Nanobody design against an ABM domain-containing protein

A tryptophan on a helix is the landmark of this site on the target, an ABM domain-containing protein from Gammaproteobacteria. Two loops of the starting nanobody each lay an aromatic ring against it. All structures and binding effects described here are computed estimates, and none has been tested by experiment.

Target sequence: MNPQIVIALYKPHEGKDADLRALIDQHIPTLRKLELITDRPALLARSRNGTYVEIFEWRESGRAHEHPEVARIWEAMEQVADLPSLDSLEEASRAFPHFQPVR

Starting nanobody: EVQLVESGGGLVQAGDSLRLSCTASGRTSSILGTAWFRQAPGKEREFVSVISYYEGSTDYADSVRGRFSISADSAKNTVYLQMNSLKPEDTAVYYCAVRNGFITPGYLRPSYYDHWGQGTQVTVSS

Folding the sequences together gives this model.
Amino acid sequence: MNPQIVIALYKPHEGKDADLRALIDQHIPTLRKLELITDRPALLARSRNGTYVEIFEWRESGRAHEHPEVARIWEAMEQVADLPSLDSLEEASRAFPHFQPVR
Amino acid sequence: EVQLVESGGGLVQAGDSLRLSCTASGRTSSILGTAWFRQAPGKEREFVSVISYYEGSTDYADSVRGRFSISADSAKNTVYLQMNSLKPEDTAVYYCAVRNGFITPGYLRPSYYDHWGQGTQVTVSS
């Protein structure tokens, strides 16, 4: 499959922002270590409602779902966050949306 | 609130092809992959194939690898199973299934999935 840029949204459950952030901080480094993503730098931003927006590019040959290290992070994220669609964000209805940079 | 509808089943001869469709509706925003299972008479549901939308990857049961192909059309909320070189042993009711969240190890098990379609019958005569 060709490389694909993904926009991943993580909305923390109430009181779980710090737990989610710790997992997000592990996510891209783990994917990069496992050579699952391209060298294109990832972006991390935050919407007004506290949803994290993570933008990165899968490597064509990546099979992230097969790696226990990735599964552990993803399963932990599910316990502390929802995975909403882009259109759930107020920003999605604006022509030139702005997001808060996280790092 | 998720509904899955399979279509495309039928009666065919060995060697024929069929394409199954699974269309999702309702609250689909947290669904990041779709699997196909099948159940022959007197047997438990068995894994056929899965597609993970998050990284765009696929997997197949050994019995169908090289003959079946799974694909997705996100614009239509539809996943397809192209079944080529059909054999009598492929006769079964085919179900699509989804869970909320990522596709992770465990996807081979029916209990992994939260929502199921009603199934579509595929019958392959010799």

Residues are numbered sequentially along each chain, not by an antibody scheme, and the tryptophan is target Trp74. From the binder's CDR2, Tyr54 sits in a pocket between this residue and the target's strands, while Glu55 and Ser57 hydrogen-bond to target His65. From CDR3, Phe102 also meets the tryptophan, Arg99 forms a salt bridge with target Glu78, and Thr104 hydrogen-bonds to target Glu75. Every substitution is in the binder, and each variant is made from the incumbent, the best design so far.

1. Serine 29 to glutamate, with threonine 58 to aspartate, is predicted to roughly match the incumbent. Ser29 in CDR1 only grazes target Leu83 and Ser85, and Thr58 in CDR2 has no lasting contact, so there may be little to lose. The variant cannot be placed reliably on the target, however, and the starting design stays.

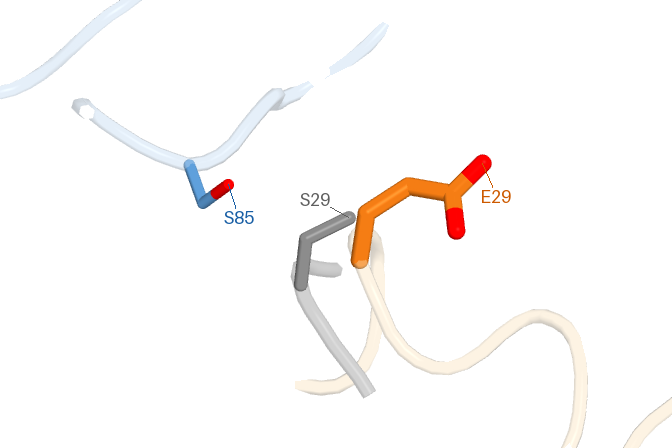
Serine 29 to glutamate beside target Ser85, with the old side chain gray, the new one orange and the target blue. Only one of the repeated predictions is pictured each time, with dashes for its possible hydrogen bonds; some don't hold up in repeat predictions, and the text doesn't count them.

2. With tyrosine 54 to aspartate, predicted affinity diminishes. The tyrosine lies against target Val6, Ala8, His27, Phe56, Trp58 and Trp74, hydrogen-bonds to Tyr10 and makes a backbone hydrogen bond with Trp58. The variant has no dependable model, but a short, charged side chain would probably leave this largely nonpolar pocket unfilled and be costly to strip of water.

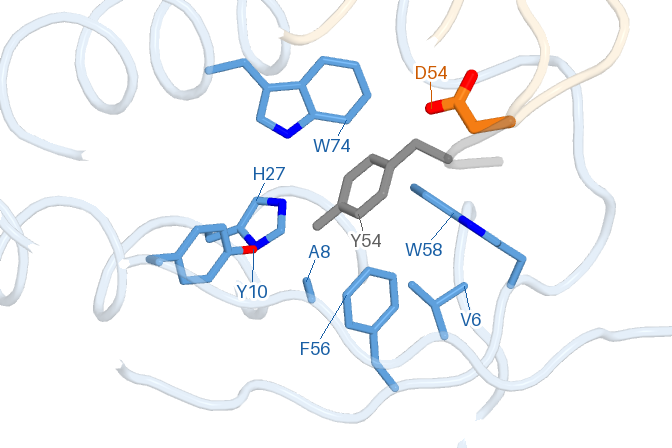
Tyrosine 54 to aspartate among target Tyr10, Phe56, Trp58 and Trp74.

3. Change glycine 106 to arginine and the nanobody becomes a far stronger predicted binder. The CDR3 glycine has no stable contact, whereas arginine rests on target Glu75, plausibly helped by their opposite charges. Binder Tyr107 shifts from target His65 to Glu75, binder Asp59 gains a hydrogen bond to His65, and binder Glu55 reaches Trp74, although binder Phe102 stops packing against Glu78. This variant becomes the incumbent.

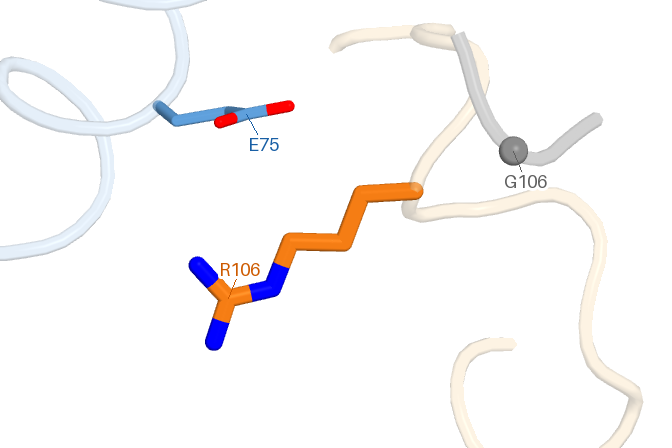
Glycine 106 to arginine beside target Glu75.

4. Carrying tyrosine 54 to glycine and glutamate 55 to alanine, the nanobody is expected to bind far less readily. The pocket loses its ring, and CDR2 also loses a glutamate that hydrogen-bonds to the target backbone at Ala64 and His65 and to the His65 side chain. No reliable placement emerges, and the two losses cannot be weighed separately.

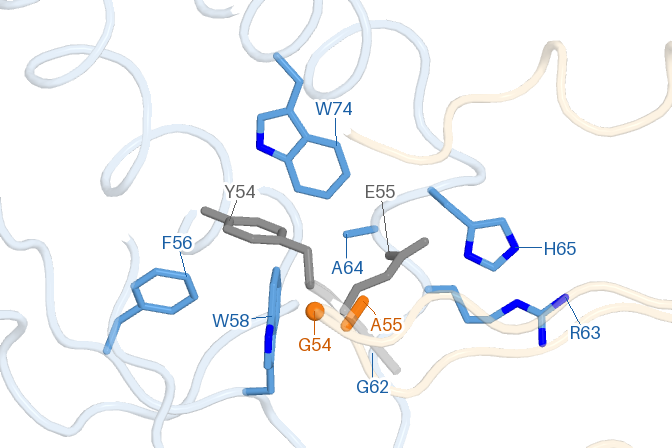
Tyrosine 54 to glycine and glutamate 55 to alanine, with target Phe56, Trp58, His65 and Trp74.

5. Tyrosine 54 to tryptophan about matches the incumbent in predicted binding. The larger ring touches target Val6, Ala8, Phe56 and Trp74 and keeps the backbone hydrogen bond with Trp58. It packs against target Tyr10 where tyrosine forms a hydrogen bond, suggesting that aromatic filling matters more than the hydroxyl. Tyrosine stays.

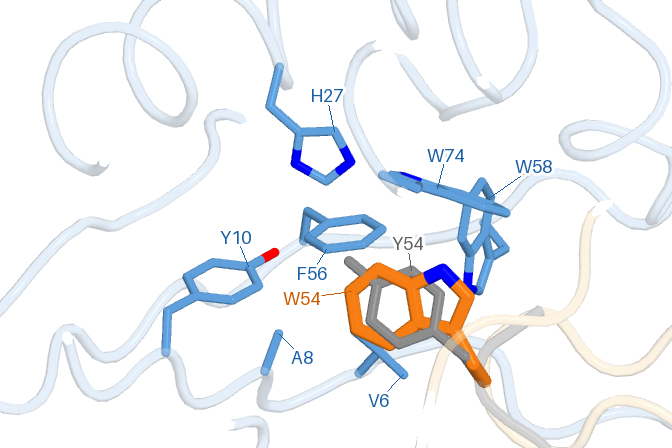
Tyrosine 54 to tryptophan among target Val6, Ala8, Tyr10, Phe56 and Trp74.

6. With glutamate 55 to leucine and arginine 99 to histidine, computed affinity falls sharply. Leucine cannot accept the glutamate's hydrogen bonds from target Ala64 and His65. Histidine, shorter than arginine and mostly neutral, is a poor salt-bridge partner for target Glu78. Either loss could matter, and the variant's position is too uncertain to tell.

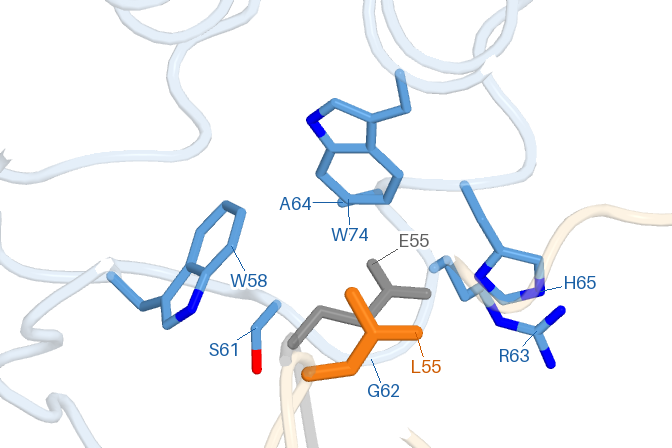
Glutamate 55 to leucine near target Trp58, Ala64 and His65.

7. Change aspartate 59 to asparagine and isoleucine 103 to leucine, and the result is a weaker predicted binder. Asn59 in CDR2 removes a negative charge near target Glu66 but loses the hydrogen bond to His65. Leu103 in CDR3, like isoleucine, only brushes target His65 and Trp74. Despite some new packing elsewhere, binder Arg106 and Tyr107 leave target Glu75 and binder Leu32 leaves Leu83, so the cost may be spread across the interface.

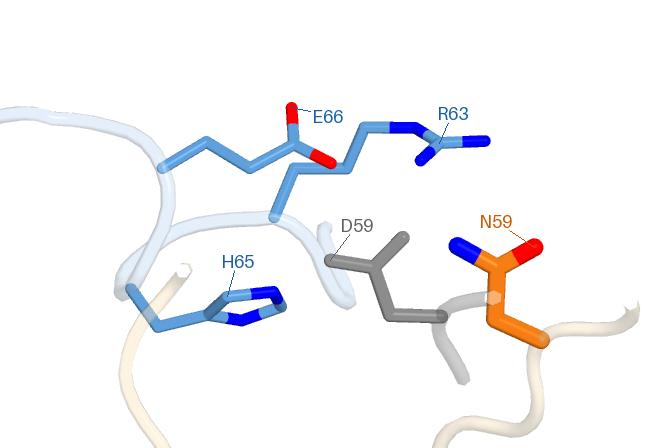
Aspartate 59 to asparagine near target Arg63, His65 and Glu66.

8. Carrying threonine 104 to alanine, the nanobody is predicted to bind far less readily. Threonine nestles against target Ala71, Trp74 and Glu75 and hydrogen-bonds to that glutamate. The variant has no trustworthy pose, but alanine lacks both the hydroxyl and a methyl group, so it probably gives up polar and shape complementarity together.

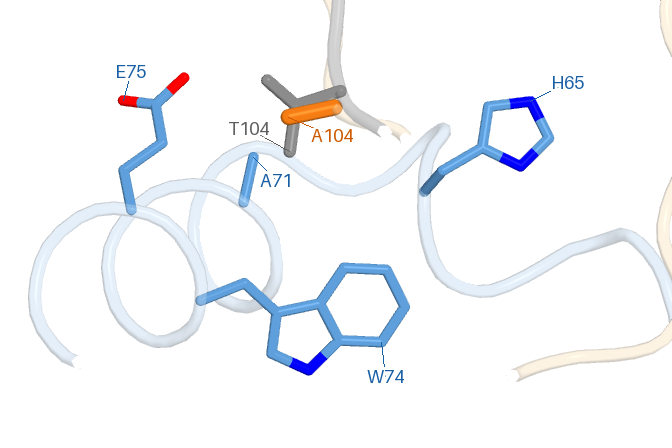
Threonine 104 to alanine among target His65, Ala71, Trp74 and Glu75.

9. Leucine 32 to isoleucine, with serine 57 to histidine, is predicted to underperform the incumbent by a wide margin. Ile32 in CDR1 still meets target Leu83, and His57 keeps target Gly62 while adding His65, so the local contacts do not explain the drop. Elsewhere, binder Asp59 loses its bond to His65, binder Thr104 leaves Ala71 and binder Arg106 leaves Glu75. The bulkier histidine may be shifting the fit.

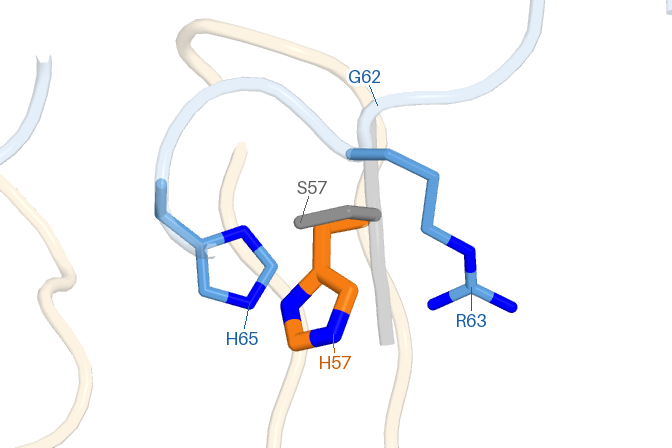
Serine 57 to histidine near target Gly62, Arg63 and His65.

10. With arginine 106 to lysine, predicted affinity improves. Lysine preserves the positive charge and the contact with target Glu75, and a backbone hydrogen bond appears between binder Gly56 and target Ser61. Both basic residues seem to suit this acidic spot, though the local contacts do not show why lysine does better. Lys106 is carried forward.

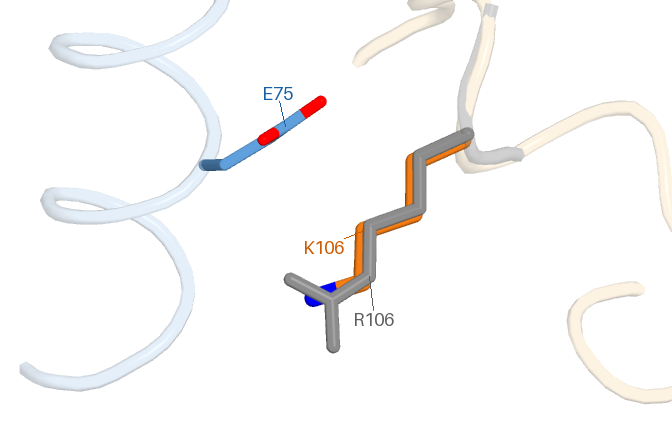
Arginine 106 to lysine beside target Glu75.

11. Change glutamate 55 to serine and glycine 101 to arginine, and the modelled binder ends up far weaker. Serine touches only target Trp58, giving up the hydrogen bonds to Ala64 and His65. Arg101 in CDR3 settles on target Glu78, which glycine only skims, while binder Lys106 leaves Glu75. The lost bonds are a likely cause, but the arginine may contribute.

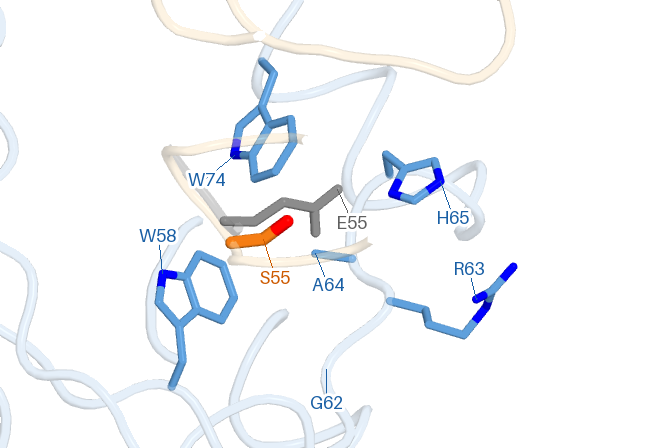
Glutamate 55 to serine near target Trp58, Ala64 and His65.

12. Carrying phenylalanine 102 to arginine, the nanobody is expected to bind far less readily. The ring occupies a nonpolar patch formed by target Trp74, Met77 and Leu83. Arginine keeps two of these contacts and hydrogen-bonds to target Tyr10, but loses Met77 and the backbone hydrogen bond with Glu78. A new polar bond apparently cannot pay for putting a charge in such surroundings.

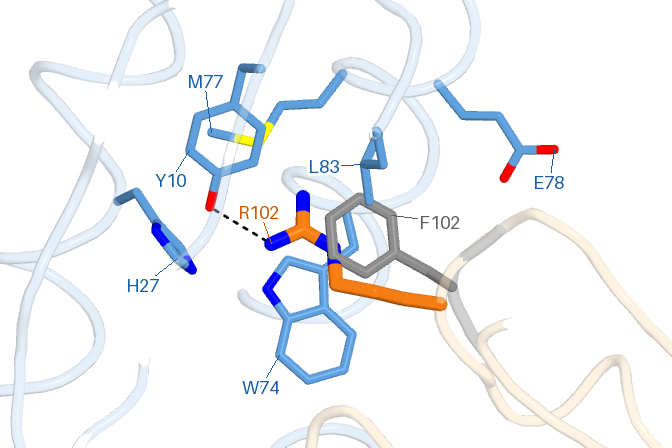
Phenylalanine 102 to arginine among target Tyr10, Trp74, Met77, Glu78 and Leu83.

13. Serine 30 to asparagine, with glutamate 55 to alanine, underperforms the incumbent in predicted binding. Asn30 in CDR1 turns a glancing contact into hydrogen bonds with the backbone and side chain of target Ser85. Ala55, however, retains only target Trp58. The new bonds seem not to make up for those lost at target Ala64 and His65.

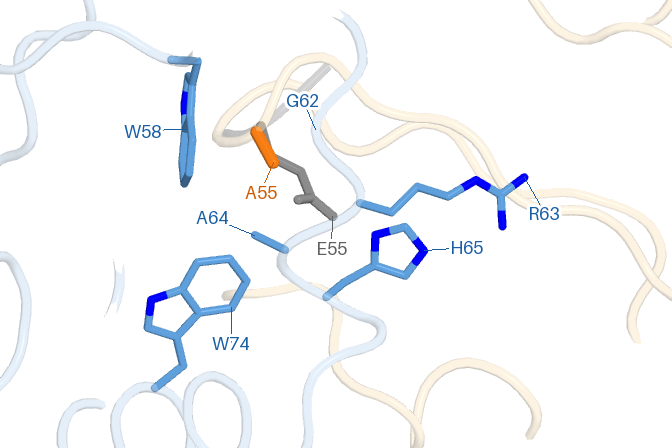
Glutamate 55 to alanine near target Trp58, Ala64 and His65.

14. With tyrosine 54 to glutamate and arginine 99 to glutamate, predicted affinity is greatly diminished. No secure pose is found, but chemistry suggests two problems. One carboxylate replaces the ring in the nonpolar pocket, and the other would face target Glu78, turning a salt bridge into repulsion.

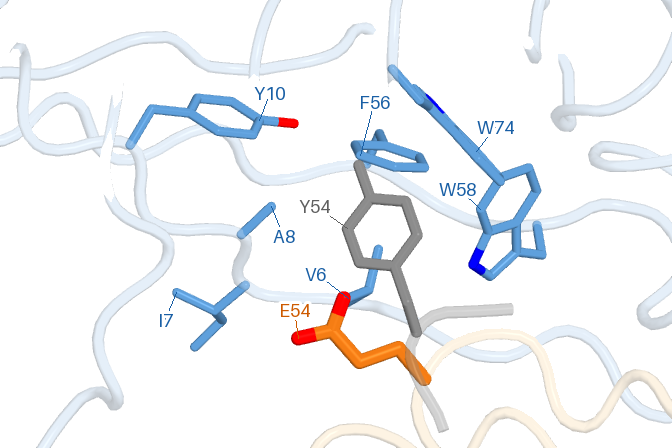
Tyrosine 54 to glutamate, with the variant laid onto the earlier design's pose, among target Tyr10, Phe56, Trp58 and Trp74.

15. Change tyrosine 54 to phenylalanine and serine 57 to alanine, and the nanobody becomes a stronger predicted binder. Each substitution removes a hydroxyl. Phe54 forgoes the hydrogen bond to target Tyr10, keeps Ala8, Trp58 and Trp74, and adds Val6 and Phe56, while Ala57 still rests on target Gly62. Better nonpolar packing is plausible, though neither change is tested alone. Both are carried forward.

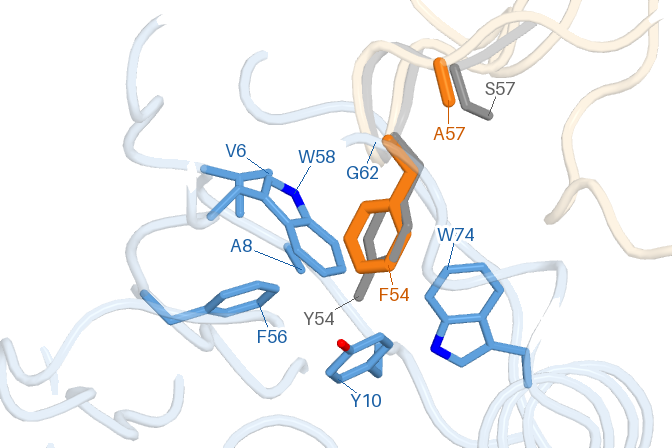
Tyrosine 54 to phenylalanine and serine 57 to alanine, with target Val6, Tyr10, Phe56, Gly62 and Trp74.

16. Carrying leucine 32 to threonine and tyrosine 113 to phenylalanine, the nanobody is predicted to bind more readily. Thr32 gives up the contact with target Leu83, and CDR3 position 113 has no lasting contact before or after, so direct contacts do not account for the gain. It may be indirect: binder Asp59 now packs against target His65 and forms a salt bridge with target Arg63, although the binder's framework Arg65 also nears that positive charge. Both substitutions are kept.

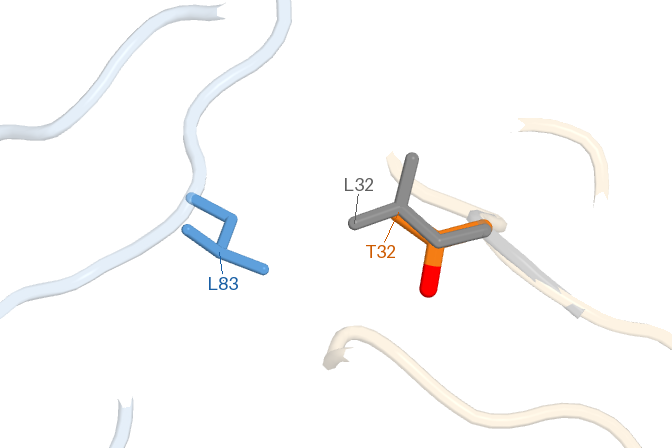
Leucine 32 to threonine beside target Leu83.

17. Phenylalanine 102 to isoleucine is predicted to fall far short of the incumbent. The ring lies against target Tyr10, Trp74, Met77 and Leu83, whereas the variant cannot be positioned with confidence. Since isoleucine and arginine both fare poorly, this patch probably favors a broad, flat ring, and hydrophobicity alone seems insufficient.

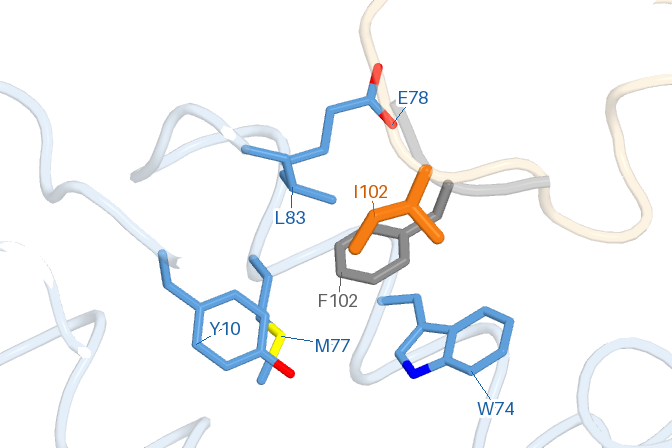
Phenylalanine 102 to isoleucine among target Tyr10, Trp74, Met77, Glu78 and Leu83.

The best design overall is variant 16, which differs from the start at Thr32, Phe54, Ala57, Lys106 and Phe113. Its interface is modelled with confidence, and its predicted binding is far better than that of the starting nanobody.

Final nanobody: EVQLVESGGGLVQAGDSLRLSCTASGRTSSITGTAWFRQAPGKEREFVSVISYFEGATDYADSVRGRFSISADSAKNTVYLQMNSLKPEDTAVYYCAVRNGFITPKYLRPSYFDHWGQGTQVTVSS

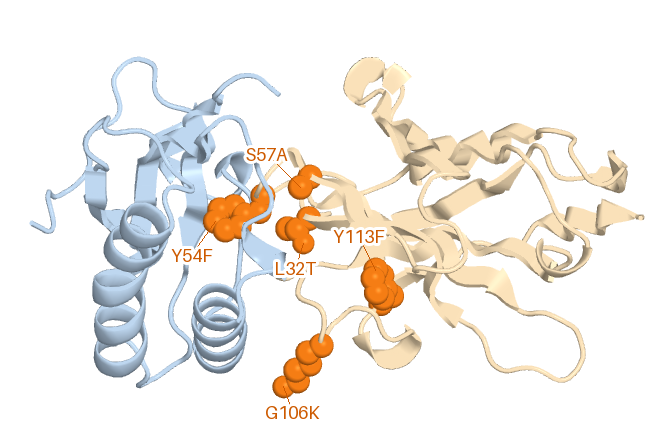
The whole final complex, with the target pale blue, the binder pale orange and the side chains that differ from the start as orange spheres.

The predictions favor a binder that sets two aromatic rings against target Trp74. At binder position 54, phenylalanine, tyrosine and tryptophan all fit, and the hydrogen bond to target Tyr10 appears dispensable. At position 102, phenylalanine is much preferred to either replacement tried.

Around these rings, the models favor polar groups matched to the target's helices. The acidic face bearing target Glu75 and Glu78 suits binder Thr104 and a positive charge at 106, preferably lysine. Binder Arg99 pairs with Glu78, and binder Glu55 and Asp59 hydrogen-bond to target His65. All three look worth keeping, although each is replaced only alongside another substitution. Paired changes likewise suggest keeping position 57 small.

The predictions argue against putting charge in place of either ring, trimming Thr104 to alanine, or trading the hydrogen bonds of Glu55 for new contacts elsewhere.